DUF2258 nanobody: what each swap does at the interface

The target is a DUF2258 domain-containing protein from the TACK group of archaea; the chain used here may be only one domain of it.

Target sequence: MPVQRFSLSLTCKGAIFKAKRWFYATFYSRASDNVKELNKKAWAEFSRKIIEQVNSRGAADKPARLAIEYEVGPNQEFKPISAHVEVFEMKSIDSFKVPAPGVEPEEKAKLTAELEALIRKAKESGLSLEELLKQLRTS

The binder is a nanobody of 115 residues, numbered sequentially along the chain shown rather than by an antibody scheme.

Starting design: EVQLVESGGGLVQTGDSLRLSCAASGSTSDIDESAWFRQAPGKQRELVARVDFDDDKSYADFAKVRFTISRDTAKQTVYLQMSSLRPEDTAVYYCAVEGDANLYWGQGTQVTVSS

In silico complex, binder last:
Amino acid sequence: MPVQRFSLSLTCKGAIFKAKRWFYATFYSRASDNVKELNKKAWAEFSRKIIEQVNSRGAADKPARLAIEYEVGPNQEFKPISAHVEVFEMKSIDSFKVPAPGVEPEEKAKLTAELEALIRKAKESGLSLEELLKQLRTS
Amino acid sequence: EVQLVESGGGLVQTGDSLRLSCAASGSTSDIDESAWFRQAPGKQRELVARVDFDDDKSYADFAKVRFTISRDTAKQTVYLQMSSLRPEDTAVYYCAVEGDANLYWGQGTQVTVSS
């Protein structure tokens, strides 16, 4: 039994659009005039049902992968059997920065410079650096 | 392969408008579908709008009235016109396209809407 598989699409509607292009290339452009209209009607009824199911499941806006199971009649008739719709969600599972070797974050560099300036000023004023740091830790 | 560059994001106030652009470059072939997605911190990436080769457009419910997707095929560029912006529209906005059975994503552009 033939199955046409399609790659992942950004949306279910995009997946159905790709299947529509495959249908027309395979069962419309190559078919006799009488069979063209039968195939177009079969596709329209089938794709409408897919769209209705996708909408009823709230899946229309989500990434999806489509596969169509079908048969081919003796006069090149398109006979759809089923559609398999895989629906996906995208989630960010991590986000982080990797600094280049030897590069410090600008914010840390600024804070370090400010701290060094304050420590220098405290030493000039006769304050015990060790005692001041203990006070900050217990605060 | 295809590279996507978003632009037009920024910091704006509630009620303002912004227009996002997504320029495709590199080995650009027929693009079957172009879309804008957005992702706020801690949330799933969600569709905002999509347009296909036949210029058929679809929008998420929150975007149907306030946002418009369009494309300029000569420039290989997709736009998102955003109006009546709200704080809940704050997110990174991503351009995405499908071409030759491949999906391509832009780096994202930040949109921040202050109250």

Every structure and outcome on this page is computed, by comparing predicted interfaces, and none is measured.

The starting design sits across a strand edge, the loop after it and the helix that follows. The loop is greasy at its centre: target Leu10 meets binder Phe37, Ala96, Leu103 and Trp105, while target Met90 lies against Phe37, Arg45 and Trp105. The helix is basic, and the binder answers with acids: Asp32 pairs with target Arg21, Asp56 with target Lys13 and Glu98 with target Lys18. Target Phe17, between those charges, is covered by Asp52, Phe53 and Asp54. Glu33 hydrogen-bonds to target Thr11. This design is the first reference.

1. The first mutant carries the swaps A96L and L103F, both in CDR3. Ala96 rests on target Leu10, and Leu103 touches target Leu8 and Leu10. The A96L and L103F change is predicted to hurt, and badly, so the reference stays. The model finds no trustworthy placement for the new side chains. Both are larger than the ones they replace, so crowding around Leu10 is a plausible cause.

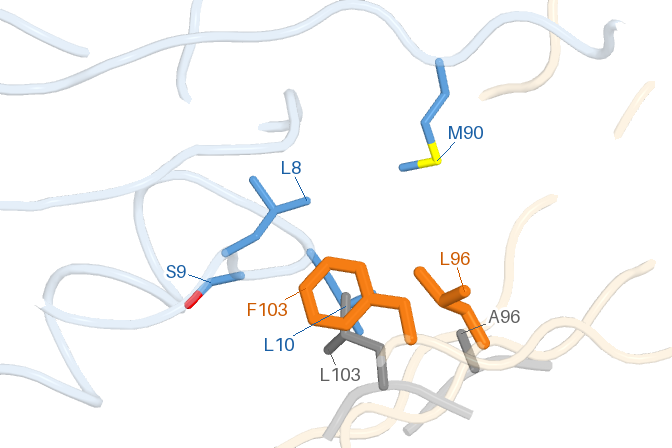
Binder swaps L103F and A96L, old side chains gray and new ones orange, near target Leu8, Ser9, Leu10 and Met90 in blue. Dashes in these pictures mark polar contacts in a single prediction; only those that persist from model to model count as bonds in the text.

2. The next mutant combines E33L in CDR1 with D54Y in CDR2. Glu33 packs against target Leu10 and hydrogen-bonds to target Thr11; Asp54 lies against target Phe17. Once E33L and D54Y are introduced, the modelled interaction between this binder and the target weakens greatly, and neither swap is kept. No reliable new contacts can be read. Both swaps remove an acid facing a basic helix, which probably costs charge complementarity.

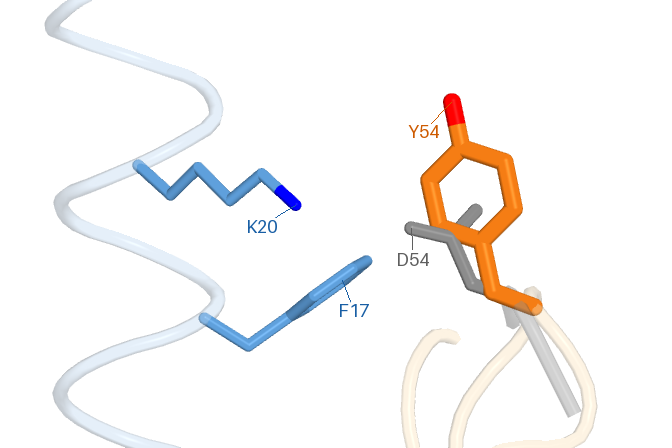
Binder swap D54Y, laid onto the earlier design's pose, near target Phe17 and Lys20.

3. Three swaps come together here: A35L, D56N and L103S. Ala35 only grazes target Leu10, Asp56 forms a salt bridge with target Lys13, and Leu103 covers target Leu8 and Leu10. As for A35L, D56N and L103S, the binder is predicted to end up binding far worse, and the reference is unchanged. The new interface is not resolved with any confidence. Serine is small and polar, a likely poor match for two target leucines, though the other swaps may share the blame.

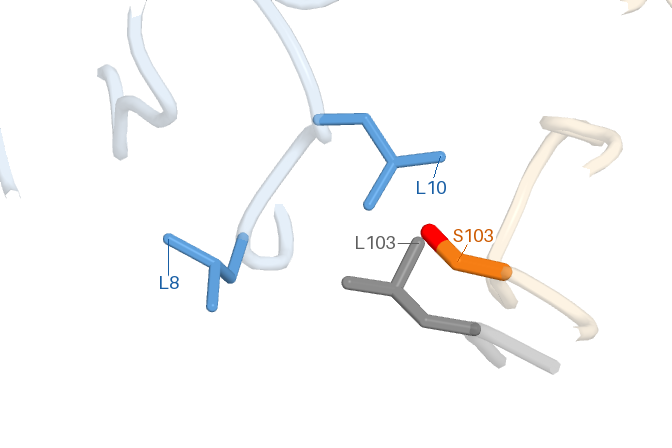
Binder swap L103S near target Leu8 and Leu10.

4. This mutant has R50I in CDR2 and A101Y in CDR3. Arg50 packs on target Thr11 and Lys13, with its positive charge close to that of the lysine; Ala101 only just reaches target Ser7. Seemingly, the predicted affinity of the R50I and A101Y variant for the target, compared with that of the reference, is far lower. Neither swap is carried forward. Removing a like charge might be expected to help, and with no dependable pose the contacts cannot say why it does not.

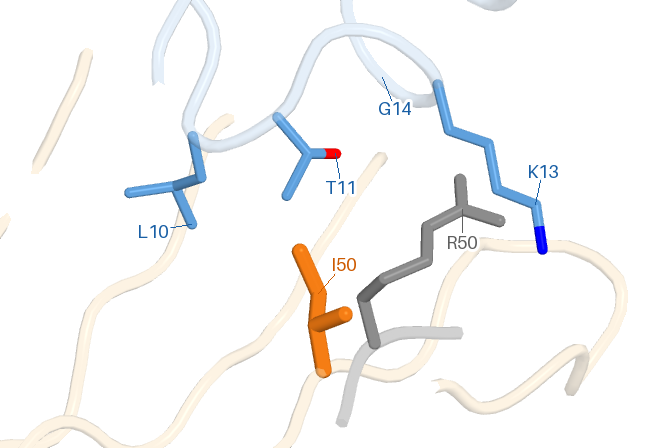
Binder swap R50I near target Leu10, Thr11, Lys13 and Gly14.

5. The swaps are A35L, D52E and Y59F. Ala35 skims target Leu10, Asp52 lies against target Phe17, and Tyr59 sits at the margin near target Asp61. Record — substitution set A35L, D52E, Y59F; standing against the reference: predicted to underperform it by a wide margin. The reference stays in place. The new contacts are too uncertain to describe. Leucine is much bulkier than alanine, so poor fit beside Leu10 is one possible reason.

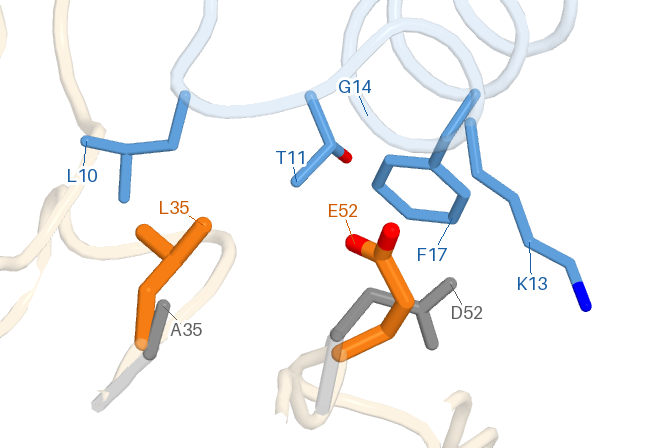
Binder swaps D52E and A35L, laid onto the earlier design's pose, near target Leu10, Thr11, Lys13, Gly14 and Phe17.

6. D32Y in CDR1 is paired with F53G in CDR2. Asp32 holds a salt bridge with target Arg21, and Phe53 packs on target Phe17. If D32Y and F53G go ahead, the reference is outperformed as a predicted binder of the target. Both swaps enter the reference. Tyr32 now covers target Phe17, Lys18 and Arg21, while Gly53 hardly meets Phe17. Asp30 takes up the salt bridge with Arg21, and Asp54 gains one with target Lys20. The likely benefit is an aromatic contact with Phe17 from position 32 without losing acidic partners for the helix.

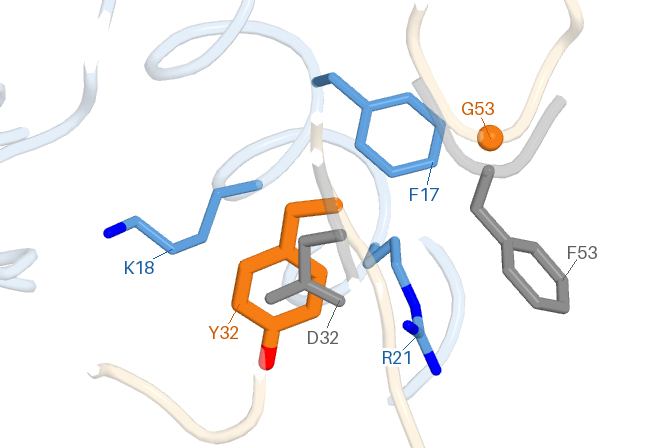
Binder swaps D32Y and F53G near target Phe17, Lys18 and Arg21.

7. Two neighbours in CDR1 change: Y32F and E33W. Tyr32 lies over target Phe17, Lys18 and Arg21; Glu33 packs on target Thr11 and hydrogen-bonds to it. The Y32F and E33W change seems, by prediction, to hurt severely, and the reference keeps both old residues. The pose is not dependable. Tryptophan is large and has no negative charge, so it probably cannot stand in for Glu33 beside Thr11.

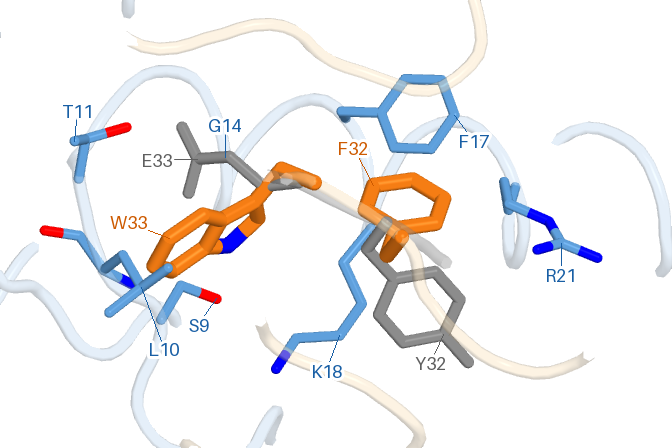
Binder swaps Y32F and E33W, laid onto the earlier design's pose, near target Ser9, Leu10, Thr11, Gly14, Phe17, Lys18 and Arg21.

8. This mutant joins D52Q and L103V. Asp52 rests on target Phe17, and Leu103 spans target Leu8, Ser9 and Leu10. Once D52Q and L103V are introduced, the predicted interaction between this binder and the target weakens sharply; the reference stands. Gln52 still touches Phe17, but Val103 keeps only Leu10. The Asp54 salt bridge with target Lys20 also disappears, as does Glu98's packing on target Lys18. Valine's smaller side chain likely explains the reduced reach at 103.

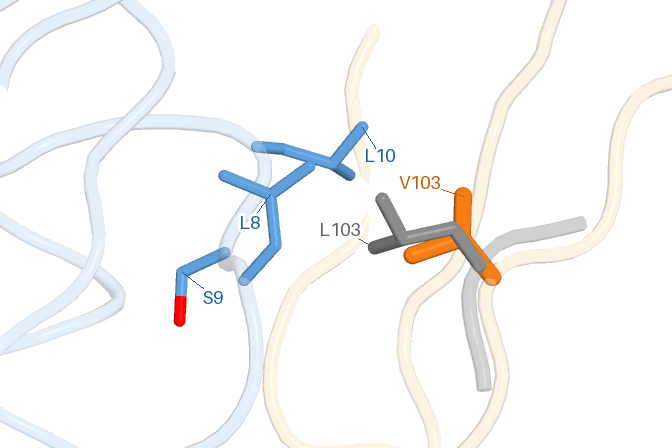
Binder swap L103V near target Leu8, Ser9 and Leu10.

9. The swaps are Y32K, V97Y and E98R. Tyr32 covers target Phe17, Lys18 and Arg21, Val97 brushes target Leu10, and Glu98 pairs with target Lys18 while hydrogen-bonding to target Ser9. As for Y32K, V97Y and E98R, the binder is expected to end up binding much worse, and nothing is carried over. No firm contacts emerge. Two new positive charges facing a basic helix should repel it, which is the probable reason.

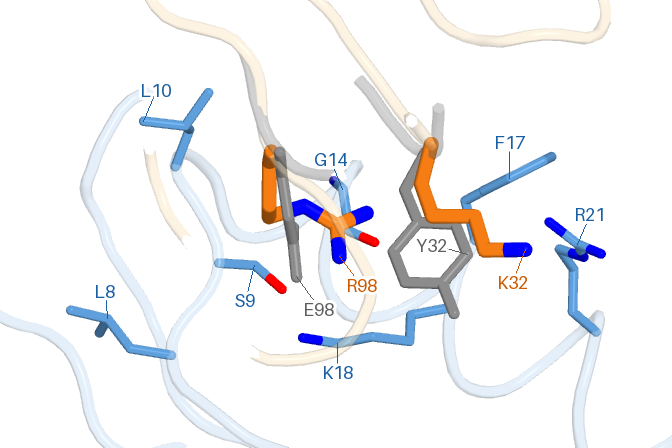
Binder swaps E98R and Y32K, laid onto the earlier design's pose, near target Leu8, Ser9, Leu10, Gly14, Phe17, Lys18 and Arg21.

10. S29T and S34M in CDR1 join N102R in CDR3. None of the three old residues has a steady contact with the target. Seemingly, the predicted affinity of the S29T, S34M and N102R variant for the target, compared with that of the reference, is higher. All three swaps enter the reference. The new residues make no steady target contact either, so the contacts do not explain the gain, nor show which swap matters.

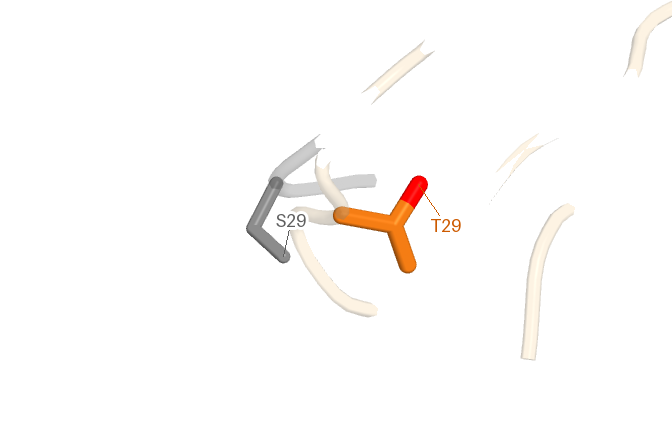
Binder swap S29T, with no target residue close enough to be drawn.

11. G53V, D54S and A101K are tried together. Gly53 grazes target Phe17, Asp54 packs on Phe17 and bridges target Lys20, and Ala101 sits at the edge of target Ser7. Record — substitution set G53V, D54S, A101K; standing against the reference: predicted to underperform it heavily. The reference is retained. Val53 does pack on Phe17, but Ser54 has no charge for Lys20. Asp30 also loses target Arg21, and Tyr32 comes away from Phe17. The lost acid–base pairing probably outweighs valine's extra contact.

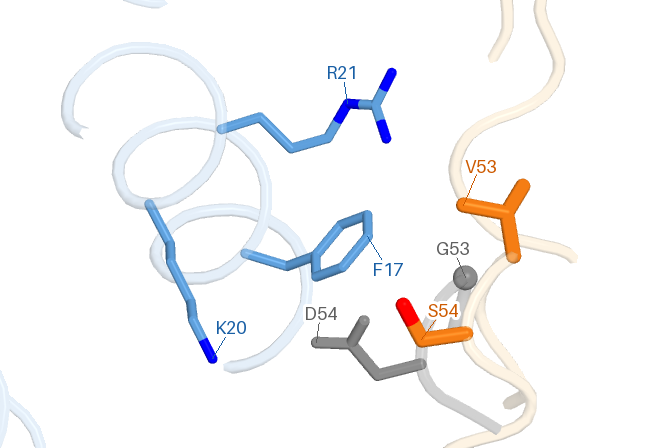
Binder swaps D54S and G53V near target Phe17, Lys20 and Arg21.

12. This mutant makes two conservative swaps, D52E and L103I. Asp52 touches target Phe17; Leu103 touches target Leu8, Ser9 and Leu10. If D52E and L103I go ahead, the reference remains the better predicted binder of the target, by a plain but not a large margin. It keeps Asp52 and Leu103. Both new residues hold the same contacts as the old ones. Elsewhere, Ser58 loses its hydrogen bond to target Lys13 and Glu98 its packing on target Lys18, losses that may account for the drop.

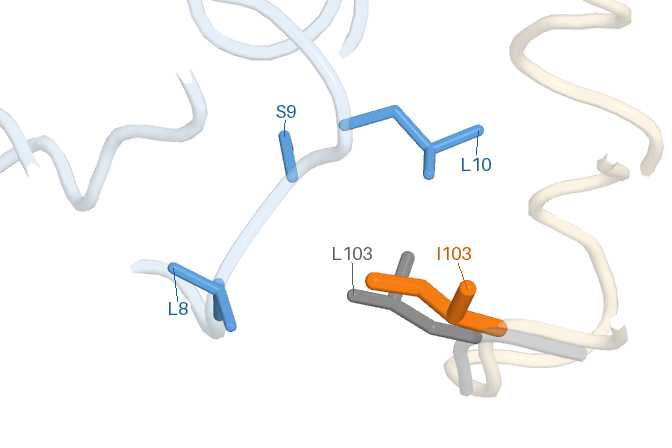
Binder swap L103I near target Leu8, Ser9 and Leu10.

13. E33S, A35G and E98L change three CDR positions. Glu33 hydrogen-bonds to target Thr11, Ala35 lightly meets target Leu10, and Glu98 bridges target Lys18 and contacts target Ser9. The E33S, A35G and E98L change is predicted to hurt a great deal, and the reference stands. The model cannot settle the new contacts. Two acids are lost, one of them the partner of Lys18, so weaker charge pairing is the likeliest reason.

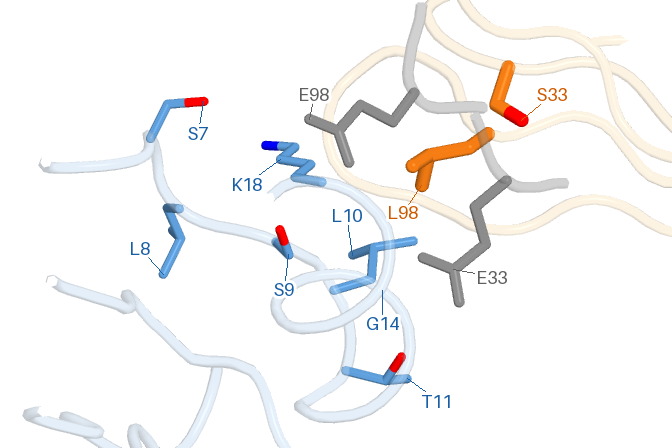
Binder swaps E98L and E33S near target Ser7, Leu8, Ser9, Leu10, Thr11, Gly14 and Lys18.

14. Y32D is combined with L103P. Tyr32 packs on target Phe17 and Lys18, and Leu103 on target Leu8, Ser9 and Leu10. Once Y32D and L103P are introduced, the modelled interaction between this binder and the target weakens markedly; neither swap is adopted. Asp32 still meets Phe17 and gains a salt bridge with target Arg21. Pro103 reaches only Leu10, and Glu98 no longer packs on Lys18. The shrunken greasy contact at 103 is a likely cause, though the pair is not separated.

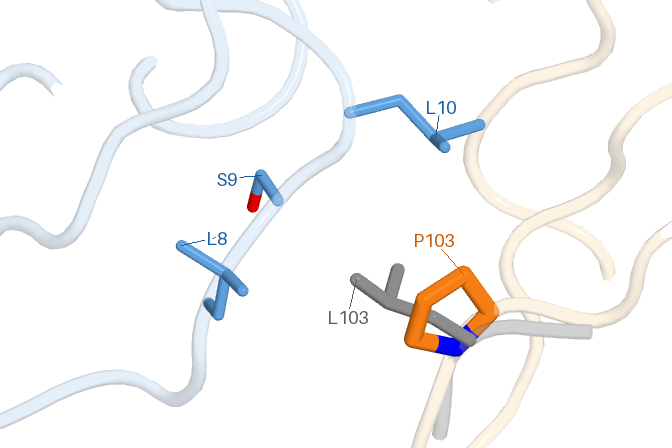
Binder swap L103P near target Leu8, Ser9 and Leu10.

15. The swaps are E33D and E98V. Glu33 hydrogen-bonds to target Thr11; Glu98 bridges target Lys18 and touches target Ser9. As for E33D and E98V, the binder is predicted to end up binding far worse, so both glutamates stay. The new arrangement is not reliably placed. Valine cannot pair with a lysine's charge, and the shorter acid at 33 may also reach Thr11 less well.

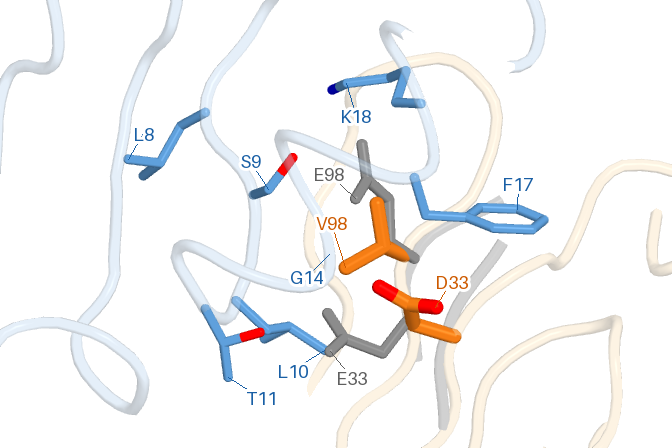
Binder swaps E98V and E33D, laid onto the earlier design's pose, near target Leu8, Ser9, Leu10, Thr11, Gly14, Phe17 and Lys18.

16. D30N and Y32D sit close together in CDR1. Asp30 bridges target Arg21, and Tyr32 packs on target Phe17 and Lys18. Seemingly, the predicted affinity of the D30N and Y32D variant for the target, compared with that of the reference, is about the same. The reference keeps Asp30 and Tyr32. Asn30 barely meets Arg21, but Asp32 takes over that salt bridge and still packs on Phe17 and Lys18. Arg50 gains target Thr11, while Glu98 loses target Ser9. One acid replacing another as Arg21's partner plausibly explains the balance.

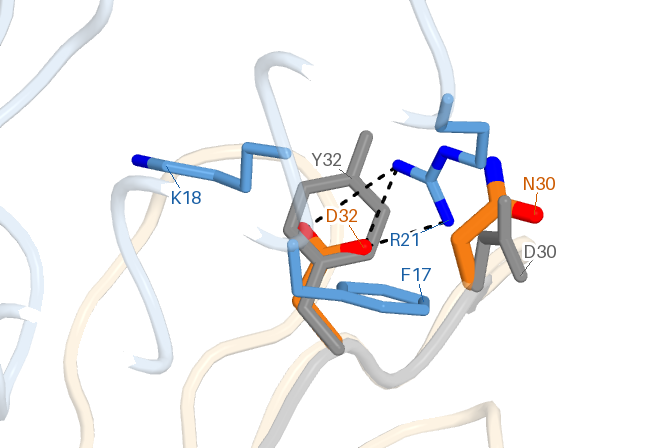
Binder swaps Y32D and D30N near target Phe17, Lys18 and Arg21.

17. T28L in CDR1 accompanies E98D in CDR3. Thr28 has no steady target contact; Glu98 bridges target Lys18 and also touches target Ser9. Record — substitution set T28L, E98D; standing against the reference: predicted to outperform it. Both swaps join the reference. Leu28 still makes no steady contact. Asp98 keeps the Lys18 salt bridge, gives up Ser9 and packs on target Leu10, while Arg50 gains target Thr11. Keeping the negative charge is a likely reason Asp98 is tolerated, but the gain cannot be assigned to either swap.

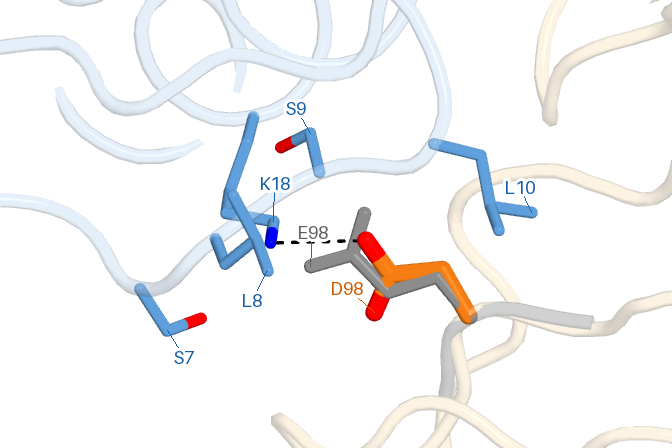
Binder swap E98D near target Ser7, Leu8, Ser9, Leu10 and Lys18.

18. Y32V is paired with D52Y. Tyr32 covers target Phe17, Lys18 and Arg21; Asp52 rests on target Phe17. If Y32V and D52Y go ahead, the reference is by far the better predicted binder of the target, and it keeps Tyr32 and Asp52. Val32 holds Phe17 and Lys18 but not Arg21, and Tyr52 packs on Phe17 and target Lys13. Arg50 gains a salt bridge with target Asp61, and Asp100 one with Arg21. Against that, Asp30 loses Arg21, Asp54 loses Phe17 and Leu47 loses target Thr11. Replacing an acid near Lys13 with a neutral ring may be part of the cost.

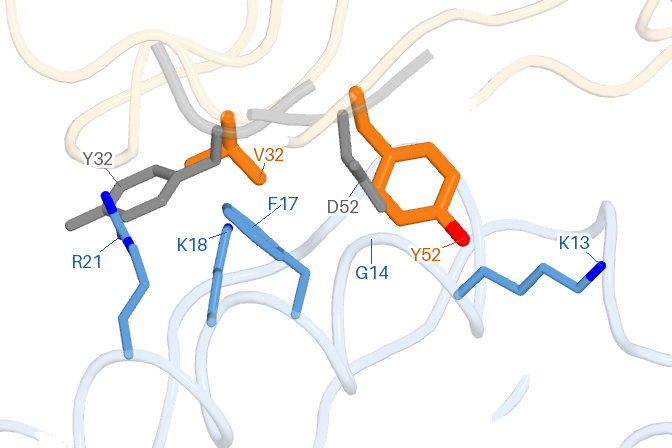
Binder swaps Y32V and D52Y near target Lys13, Gly14, Phe17, Lys18 and Arg21.

The overall best is the reference left after the last mutant. It carries T28L, S29T, D32Y, S34M, F53G, E98D and N102R, and is predicted to bind far better than the starting design.

Final design: EVQLVESGGGLVQTGDSLRLSCAASGSLTDIYEMAWFRQAPGKQRELVARVDGDDDKSYADFAKVRFTISRDTAKQTVYLQMSSLRPEDTAVYYCAVDGDARLYWGQGTQVTVSS

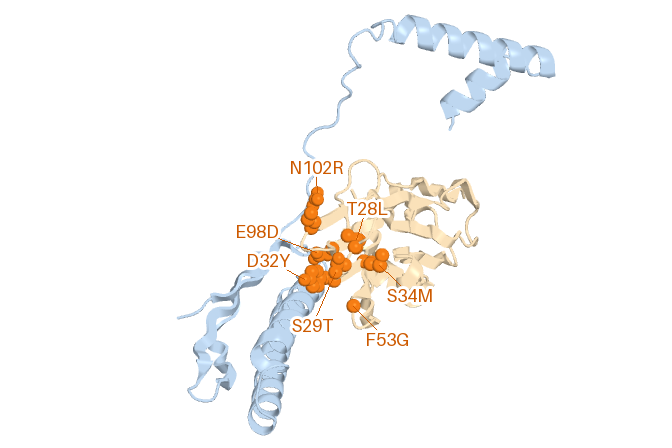
The whole final complex, target pale blue and binder pale orange, with the side chains that differ from the start as orange spheres.

What this target wants from a binder

The predictions favor a greasy centre ringed by acids. At the centre, target Leu8 and Leu10 want a leucine at binder position 103: phenylalanine, serine, valine, isoleucine and proline all rank lower there, isoleucine least severely, though each arrives with another swap. Small alanines at 35 and 96 look safest beside Leu10, again without an isolated test.

Around the centre, the basic helix wants negative charge. Position 98 should carry an acid for target Lys18; aspartate and glutamate both serve, whereas every mutant with arginine, leucine or valine there fares far worse. Asp54 suits target Lys20. Target Arg21 needs an acid at position 30 or 32, and either seems able to supply it. Tyrosine at 32 adds aromatic cover over target Phe17, but aspartate there does about as well when Asn30 accompanies it.

Glu33, by target Thr11, and Asp52, by Phe17, are best kept: no replacement tried at either ranks higher, though none is tested alone. Arg50 also looks worth keeping, despite its nearness to Lys13. What to avoid is added positive charge facing the helix, loss of its acidic partners, and bulk or polarity pressed against Leu10. The gains that come with swaps at 28, 29, 34 and 102 are a reminder that some predicted improvements have no explanation in the contacts.